Designing a Minibinder for a Bacterial Cytochrome C

A protein surface that mixes charged and nonpolar groups sets a binder two tasks: covering the nonpolar parts, and finding partners for the polar groups that it shields from water. The site considered here, formed by helices and loops of cytochrome C from Desulfuromonadales, is such a surface. The binder is a helical protein of 85 residues. All structures and binding effects described here are computed, not measured.

Target sequence: MNKSILFFSLFFLLAVQGQANEAPSLSLGKTLFESTELGSKGKSCQTCHSQGKGLDMIGDFNDEELKDIINACLRDALGGKLISVESQEMVALLAYVRKFQKR

Starting binder: SEQRTRRRIAKWLLKVLLQHAEDNGAPQKVLDAIKKMIKFLEKIKEPDDEKDKEFKKLLKKEYKEIKDDMDEDAKMIMSVVKRFA

In silico complex, binder last:
């Protein structure tokens, strides 16, 4: 069965054996950041933050604050659902977003 | 304080919005309205319920005047600004 919902399991056979330590996973974070499937509007985080625009200034936010911002963007901007602040998906998004910060 | 944090987040989101609007050639009235909101938030140095109420009024007034000139992505960003105002 070749479904996109199995994308984790499909690559687990090869990638996980070499790179099982993915919390936080920058590759998962990038996939989620670019995904147009998190919301209902066909848009992604990258739609507004292409090449990390605006993310250079997030250094003043702690992890808890930034997770709340991520969830607000998911629901209010993308029309999606909140994700648990303790989930692997949130941790991965947070890590990926912080790669763009400069201050 | 939670008020200070919300103001910091709203200000940052407005800066993201300003960059988006500039990159996409938004009319000057849109840019000026966003800049006005950013400048208002920069003047608030301490928790102040009256200033927070004034910001909400400013946000409502300015958005009403510019929303028809904003693209859909800009309106998405504005929806998040309202979450934290």
């Amino acid at each position: 069965m070749n479904k996109s919902i199995l994308f984790f399991s499909l690559f687990f056979l090869l990638a996980v054996q070499g790179q099982a330590n993915e919390a936080p996973s920058l590759s998962l974070g990038k996939t989620l950041f670019e995904s147009t499937e998190l919301g209902s509007k066909g848009k992604s985080c990258q739609t507004c933050h292409s090449q990390g625009k605006g993310l250079d200034m997030i250094g003043d936010f702690n992890d808890e604050e930034l997770k709340d911002i991520i969830n607000a963007c998911l629901r209010d901007a993308l029309g999606g659902k909140l994700i648990s602040v303790e989930s692997q998906e949130m941790v991965a998004l947070l890590a990926y977003v912080r790669k763009f910060q400069k201050r | 304080s939670e008020q200070r944090t919300r103001r910091r987040i709203a200000k940052w989101l407005l800066k993201v919005l300003l960059q988006h609007a500039e990159d996409n050639g938004a009319p000057q009235k849109v840019l000026d309205a966003i800049k006005k909101m950013i400048k208002f938030l920069e003047k608030i140095k301490e928790p102040d319920d009256e200033k927070d109420k004034e910001f909400k009024k400013l946000l409502k007034k300015e958005y009403k005047e510019i929303k028809d000139d904003m693209d859909e992505d800009a309106k998405m960003i504005m929806s998040v600004v309202k979450r934290f105002a």

The binder meets the target with its first and fourth helices. Each candidate is built on the best design so far and compared with it. Substituted residues always belong to the binder, and the residues they touch belong to the target.

The first candidate is R8Q/D23N. In helix 1, R8 forms a salt bridge with E65, hydrogen-bonds to the backbone of D60 and lies against F61, while D23 pairs with K53. The candidate is predicted to bind far worse. Q8 only grazes F61, and N23 only grazes K53. Neutral amides cannot form salt bridges, which probably explains the loss, although the two effects cannot be separated.

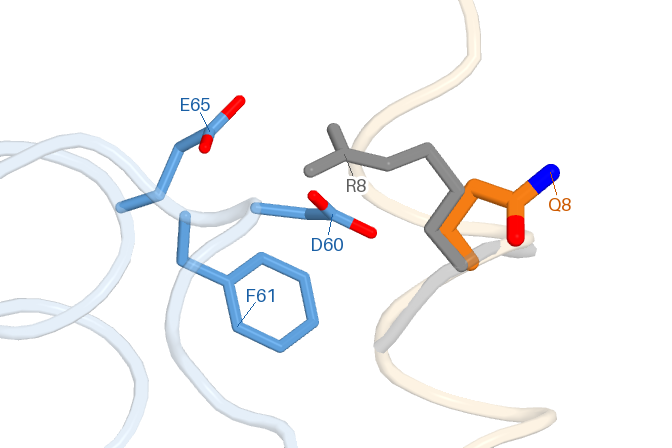
R8Q near target D60, F61 and E65, with the old side chain in gray, the new one in orange and target residues in blue. These views use one predicted model apiece and draw its polar contacts as dashes; the text follows the consensus of the predictions, so the two can differ.

Next comes W12V/M76W. W12, in helix 1, covers L55, M57, I58, F61 and I69 and hydrogen-bonds to the G54 backbone. M76, in helix 4, touches the target's K43 and A77. Predicted binding is far worse, and no reliable complex emerges. Valine may be too small to cover the nonpolar patch, or tryptophan too bulky for position 76.

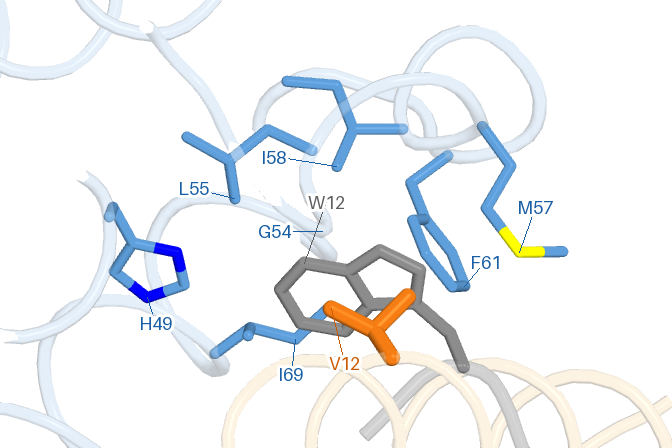
W12V near target G54, L55, M57, I58, F61 and I69.

W12I/K15W replaces the same tryptophan and introduces one a turn along the helix, where K15 rests on M57. This candidate is also predicted to bind far worse, again without a dependable binding geometry. The new ring evidently does not compensate, perhaps because isoleucine, like valine, lacks both the breadth and the hydrogen-bond donor of W12.

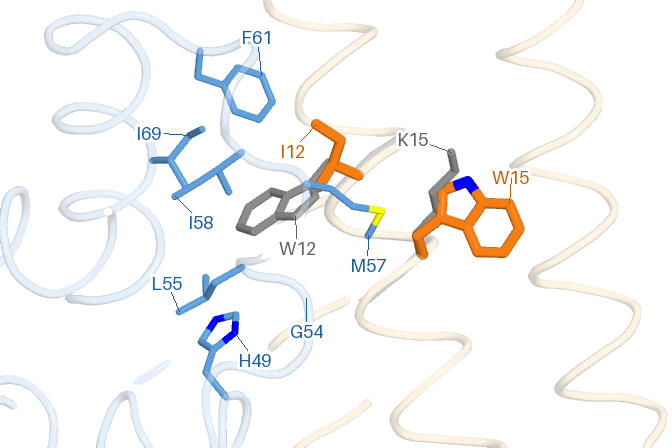
W12I/K15W laid onto the earlier design's pose, near target G54, M57, I58 and F61.

W12Y/S79A exchanges the ring on the nonpolar patch and removes the hydroxyl of S79, which sits against D76 from helix 4. The candidate is predicted to bind better, and both substitutions are carried forward. Y12 keeps the hydrogen bond to G54 and contacts G54, I58 and F61, while A79 still touches D76. Tyrosine plausibly preserves the useful pairing of ring and donor, and alanine favors helix formation. Either could supply the gain.

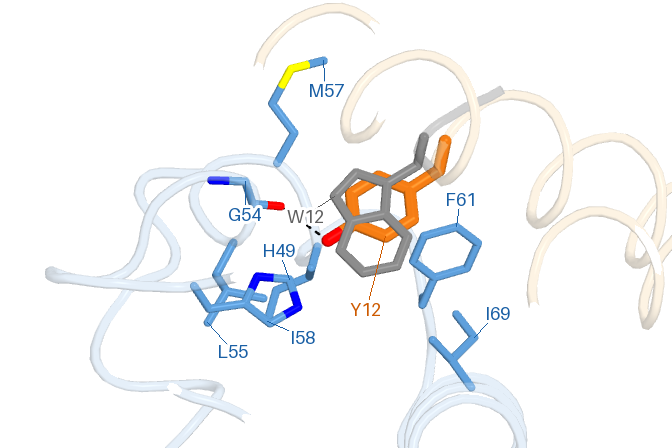
W12Y near target G54, L55, M57, I58, F61 and I69.

R83H/F84K alters the end of helix 4. R83 forms a salt bridge with D76, though close to the like charge of R75, and F84 initially lies on I69 and A72. The prediction is far worse binding. H83 hydrogen-bonds to R75 but gives up the salt bridge, K84 touches only A72, and the binder's A79 leaves D76. The new hydrogen bond seems a poor exchange for an ion pair and an aromatic contact.

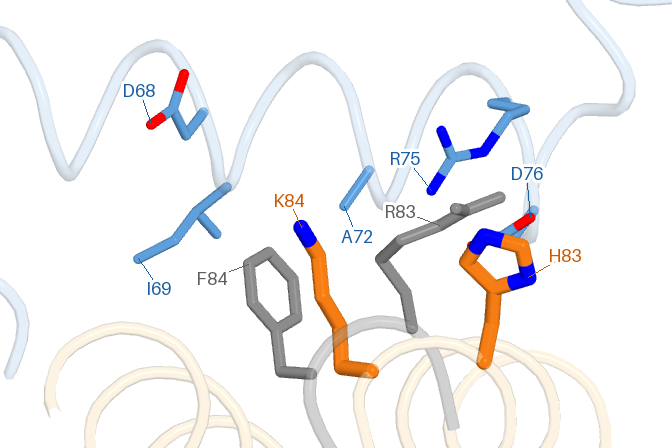
R83H/F84K near target I69, A72, R75 and D76.

R8T/A79I replaces the arginine that engages D60, F61 and E65, along with the alanine beside D76. The pair is predicted to bind far worse. I79 still meets D76, but T8 hardly reaches F61, and the salt bridge from binder D23 to target K53 also disappears. As with glutamine, a likely cause is the loss of arginine's reach and charge.

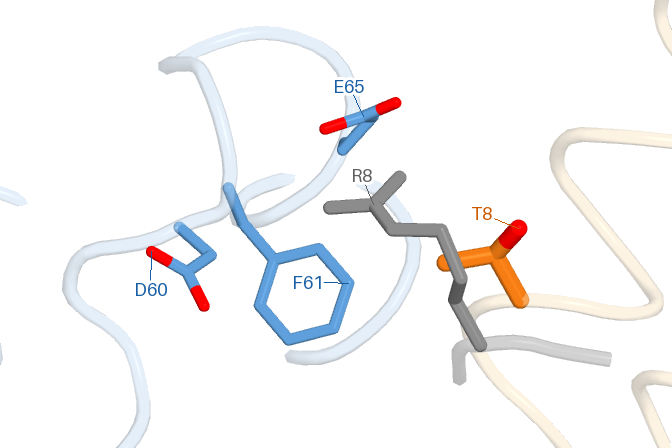
R8T near target D60, F61 and E65.

In Y12L/Q19M, the residues replaced are the tyrosine bonded to G54 and a helix 1 glutamine lying against K53. Binding is predicted to be worse. L12 touches M57 and F61, and M19 touches K53 and G54, but the hydrogen bond to the G54 backbone is gone. Nonpolar contact alone may not make up for it.

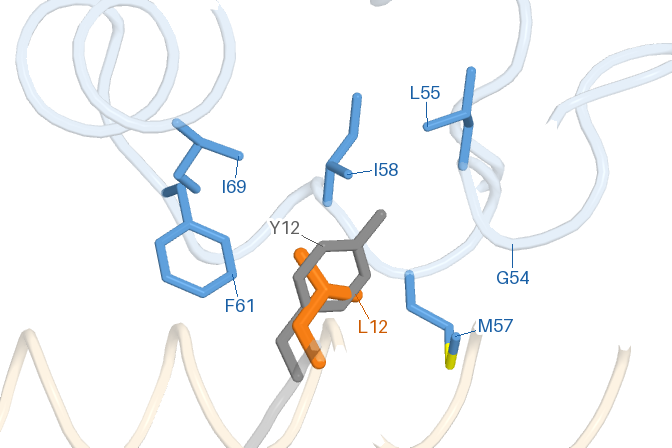
Y12L near target G54, M57, I58 and F61.

Y12F/V16I/Q19M/M76Q revisits those positions and adds V16, which rests on G54, and M76, beside the target's K43 and A77. It too is predicted to bind worse. I16 stays on G54, M19 meets K53 and G54, and Q76 gains a hydrogen bond to K41. F12 covers M57, I58 and F61 but has no hydroxyl to offer G54. This again suggests that the donor matters, although Q19M is present in both candidates and could share the blame.

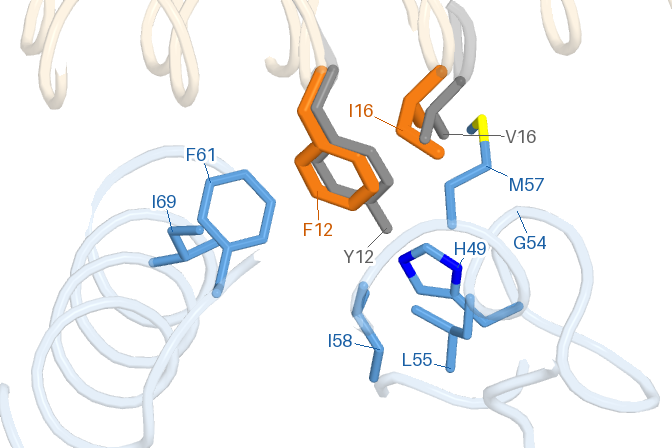
Y12F and V16I near target G54, M57, I58 and F61.

T5R/A79S changes a helix 1 threonine that hydrogen-bonds to E65 and restores serine beside D76. The result is worse predicted binding. R5 trades its contact with E65 for a salt bridge to D68, and S79 still touches D76. An exposed ion pair may be worth little in water, and serine may make the helix less stable.

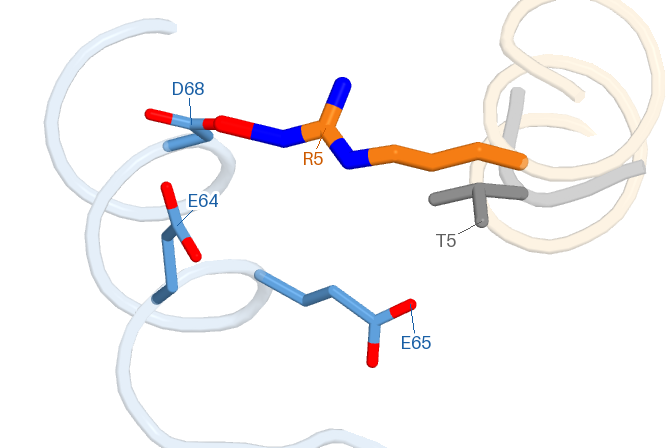
T5R near target E64, E65 and D68.

Q19E/H20F changes neighbors in helix 1: Q19 lies against K53, which H20 only brushes. This candidate is predicted to bind better and becomes the best design so far. F20 now rests on the target's C48, while E19 comes near the like charge of D56. The added nonpolar contact is an attractive explanation, but glutamate could also benefit from the nearby positive charge of K53.

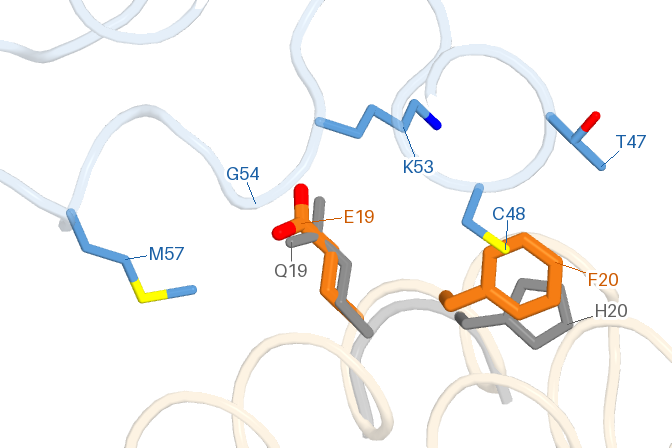
Q19E/H20F near target T47, C48, K53, G54 and M57.

R8Q/M76L/V80L/R83Q replaces the arginines paired with E65 and D76, the methionine on the target's K43 and A77, and V80, which sits among A72, C73, D76 and A77. Predicted binding is far worse, and the model cannot place the binder with confidence. Losing a salt bridge from each contacting helix is a plausible cause, though the leucines may also fit poorly.

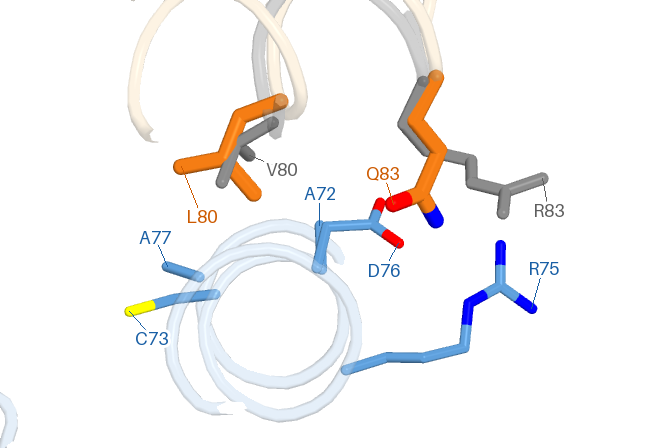
R83Q and V80L near target A72, C73, R75, D76 and A77.

A10K/D48S changes a helix 1 residue and a loop residue, neither in steady contact with the target. Predicted binding is about the same, and the pair is not kept. The new side chains also stay clear of the target, which probably explains why the added net positive charge matters little.

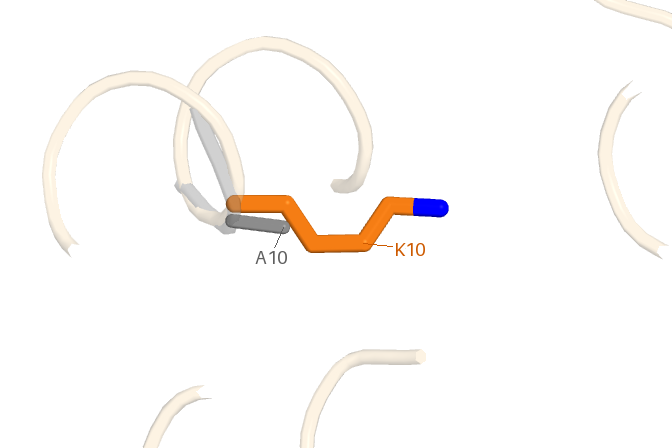
A10K, with no target residue close enough to be drawn.

R4E/D71S reverses a charge in helix 1 and removes one from a loop, again at positions without a lasting target contact. The prediction is essentially unchanged, so the best design so far stands. Neither E4 nor S71 finds a partner. Charge appears to count mainly where it meets the target directly.

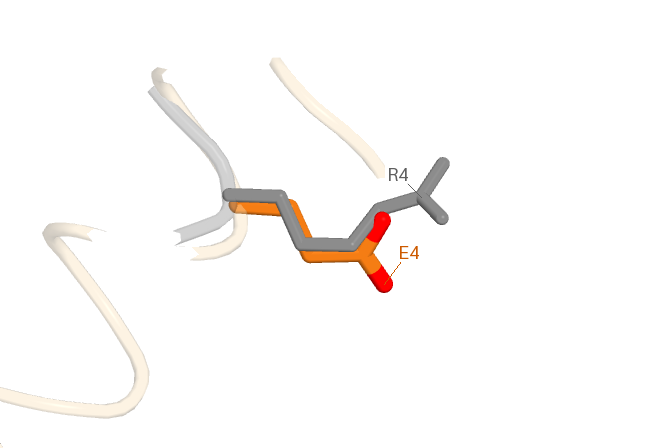
R4E, with no target residue near enough to be shown.

K43G/D48S/E54Q/V80P combines three positions away from the interface, in helix 2, a loop and helix 3 of the binder, with the valine among A72, C73, D76 and A77. The candidate is predicted to bind better, and all four substitutions are kept. P80 touches only A72 and D76, the other three remain out of contact, and binder R83 loses some packing against D76. These contacts do not explain the gain. Proline might reshape the end of helix 4, but no candidate tests it alone.

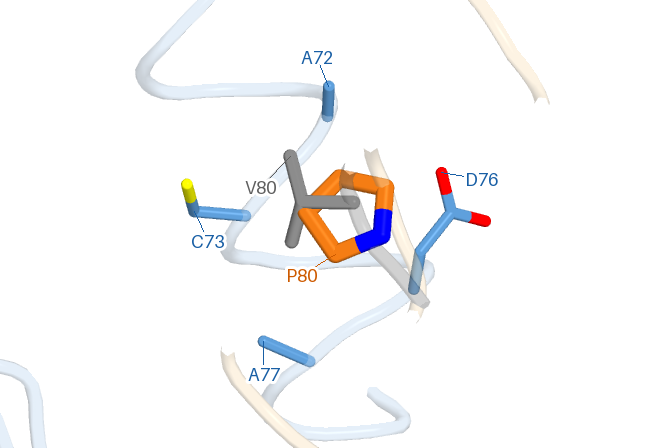
V80P near target A72, C73, D76 and A77.

L13A/I77M shortens a helix 1 leucine that only skims I69 and C73, and replaces a helix 4 isoleucine lying on C48. It is predicted to bind far worse. M77 keeps the C48 contact and A13 makes none. Elsewhere, binder Y12, K15 and P80 lose their contacts with target I69, M57 and A72, respectively. Such scattered losses suggest that the original pair helps position the helices.

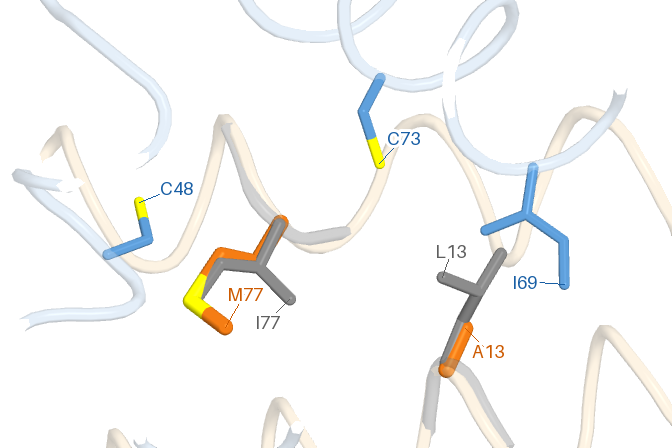
L13A/I77M near target C48, I69 and C73.

E19Q/M76I neutralizes the glutamate that now lies against K53 and near D56, and replaces the methionine on the target's K43 and A77. The prediction is again far worse binding. Q19 still touches K53, I76 keeps both partners, and binder P80 and R83 even gain contacts, so the contacts offer no clear cause. The negative charge may be useful, or the site may prefer a flexible methionine to a branched isoleucine.

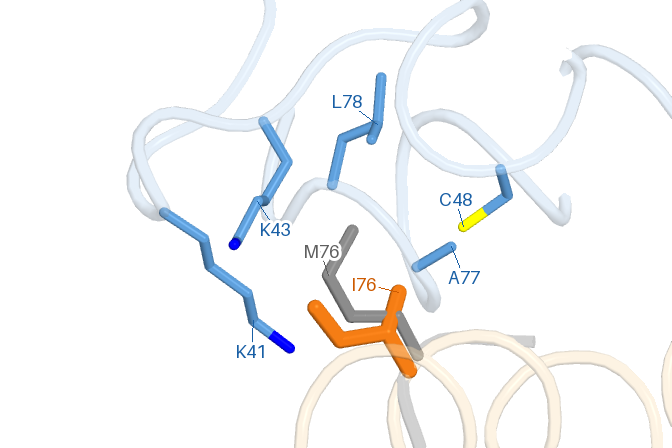
M76I near target K41, K43, C48, A77 and L78.

D23W/F84W puts tryptophan in place of the aspartate paired with K53 and the phenylalanine now resting on A72. This candidate is predicted to bind far worse. W23 lies against K53 without a salt bridge, and W84 reaches D68 as well as A72. The larger rings probably cannot repay the lost ion pair, in keeping with the earlier result for R8Q/D23N.

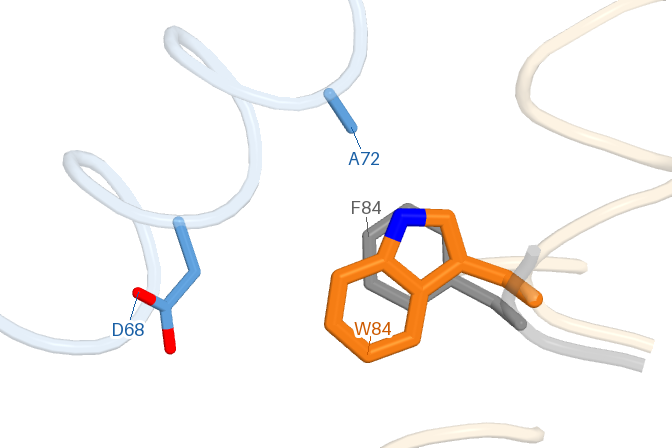
F84W near target D68 and A72.

The best design overall carries W12Y/Q19E/H20F/K43G/D48S/E54Q/S79A/V80P. Its interface is modelled with confidence, and it is predicted to bind far better than the starting design.

Final binder: SEQRTRRRIAKYLLKVLLEFAEDNGAPQKVLDAIKKMIKFLEGIKEPSDEKDKQFKKLLKKEYKEIKDDMDEDAKMIMAPVKRFA

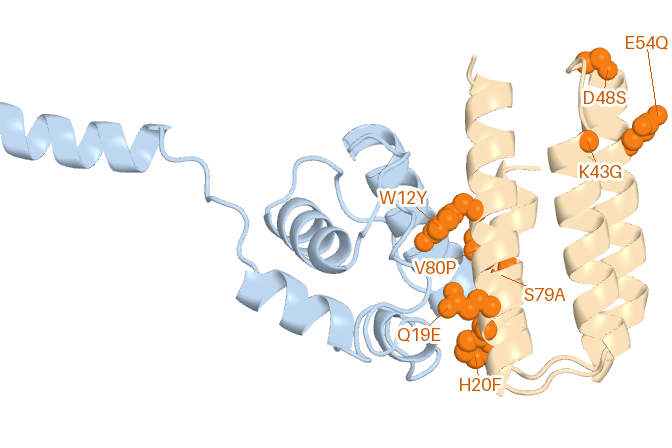
The final complex, with the target in pale blue, the binder in pale orange and side chains that differ from the start as orange spheres.

The predictions favor a nonpolar center bordered by matched charges, although every substitution was tested in combination. On binder helix 1, position 12 calls for an aromatic hydrogen-bond donor, preferably tyrosine, to cover the target's M57, I58, F61 and I69 and bond to its G54 backbone. Binder I9 adds to this patch, and F20, introduced with E19, joins I77 on target C48. On helix 4, the favored set includes M76, a small residue at 79, P80 and F84. Around the edge, binder R8, D23, D73 and R83 pair with target E65, K53, K43 and D76, respectively, although D73 was never varied. The predictions argue against removing the tested salt bridges, placing an aliphatic side chain at 12, trimming the supporting L13, or adding bulk merely to gain contacts.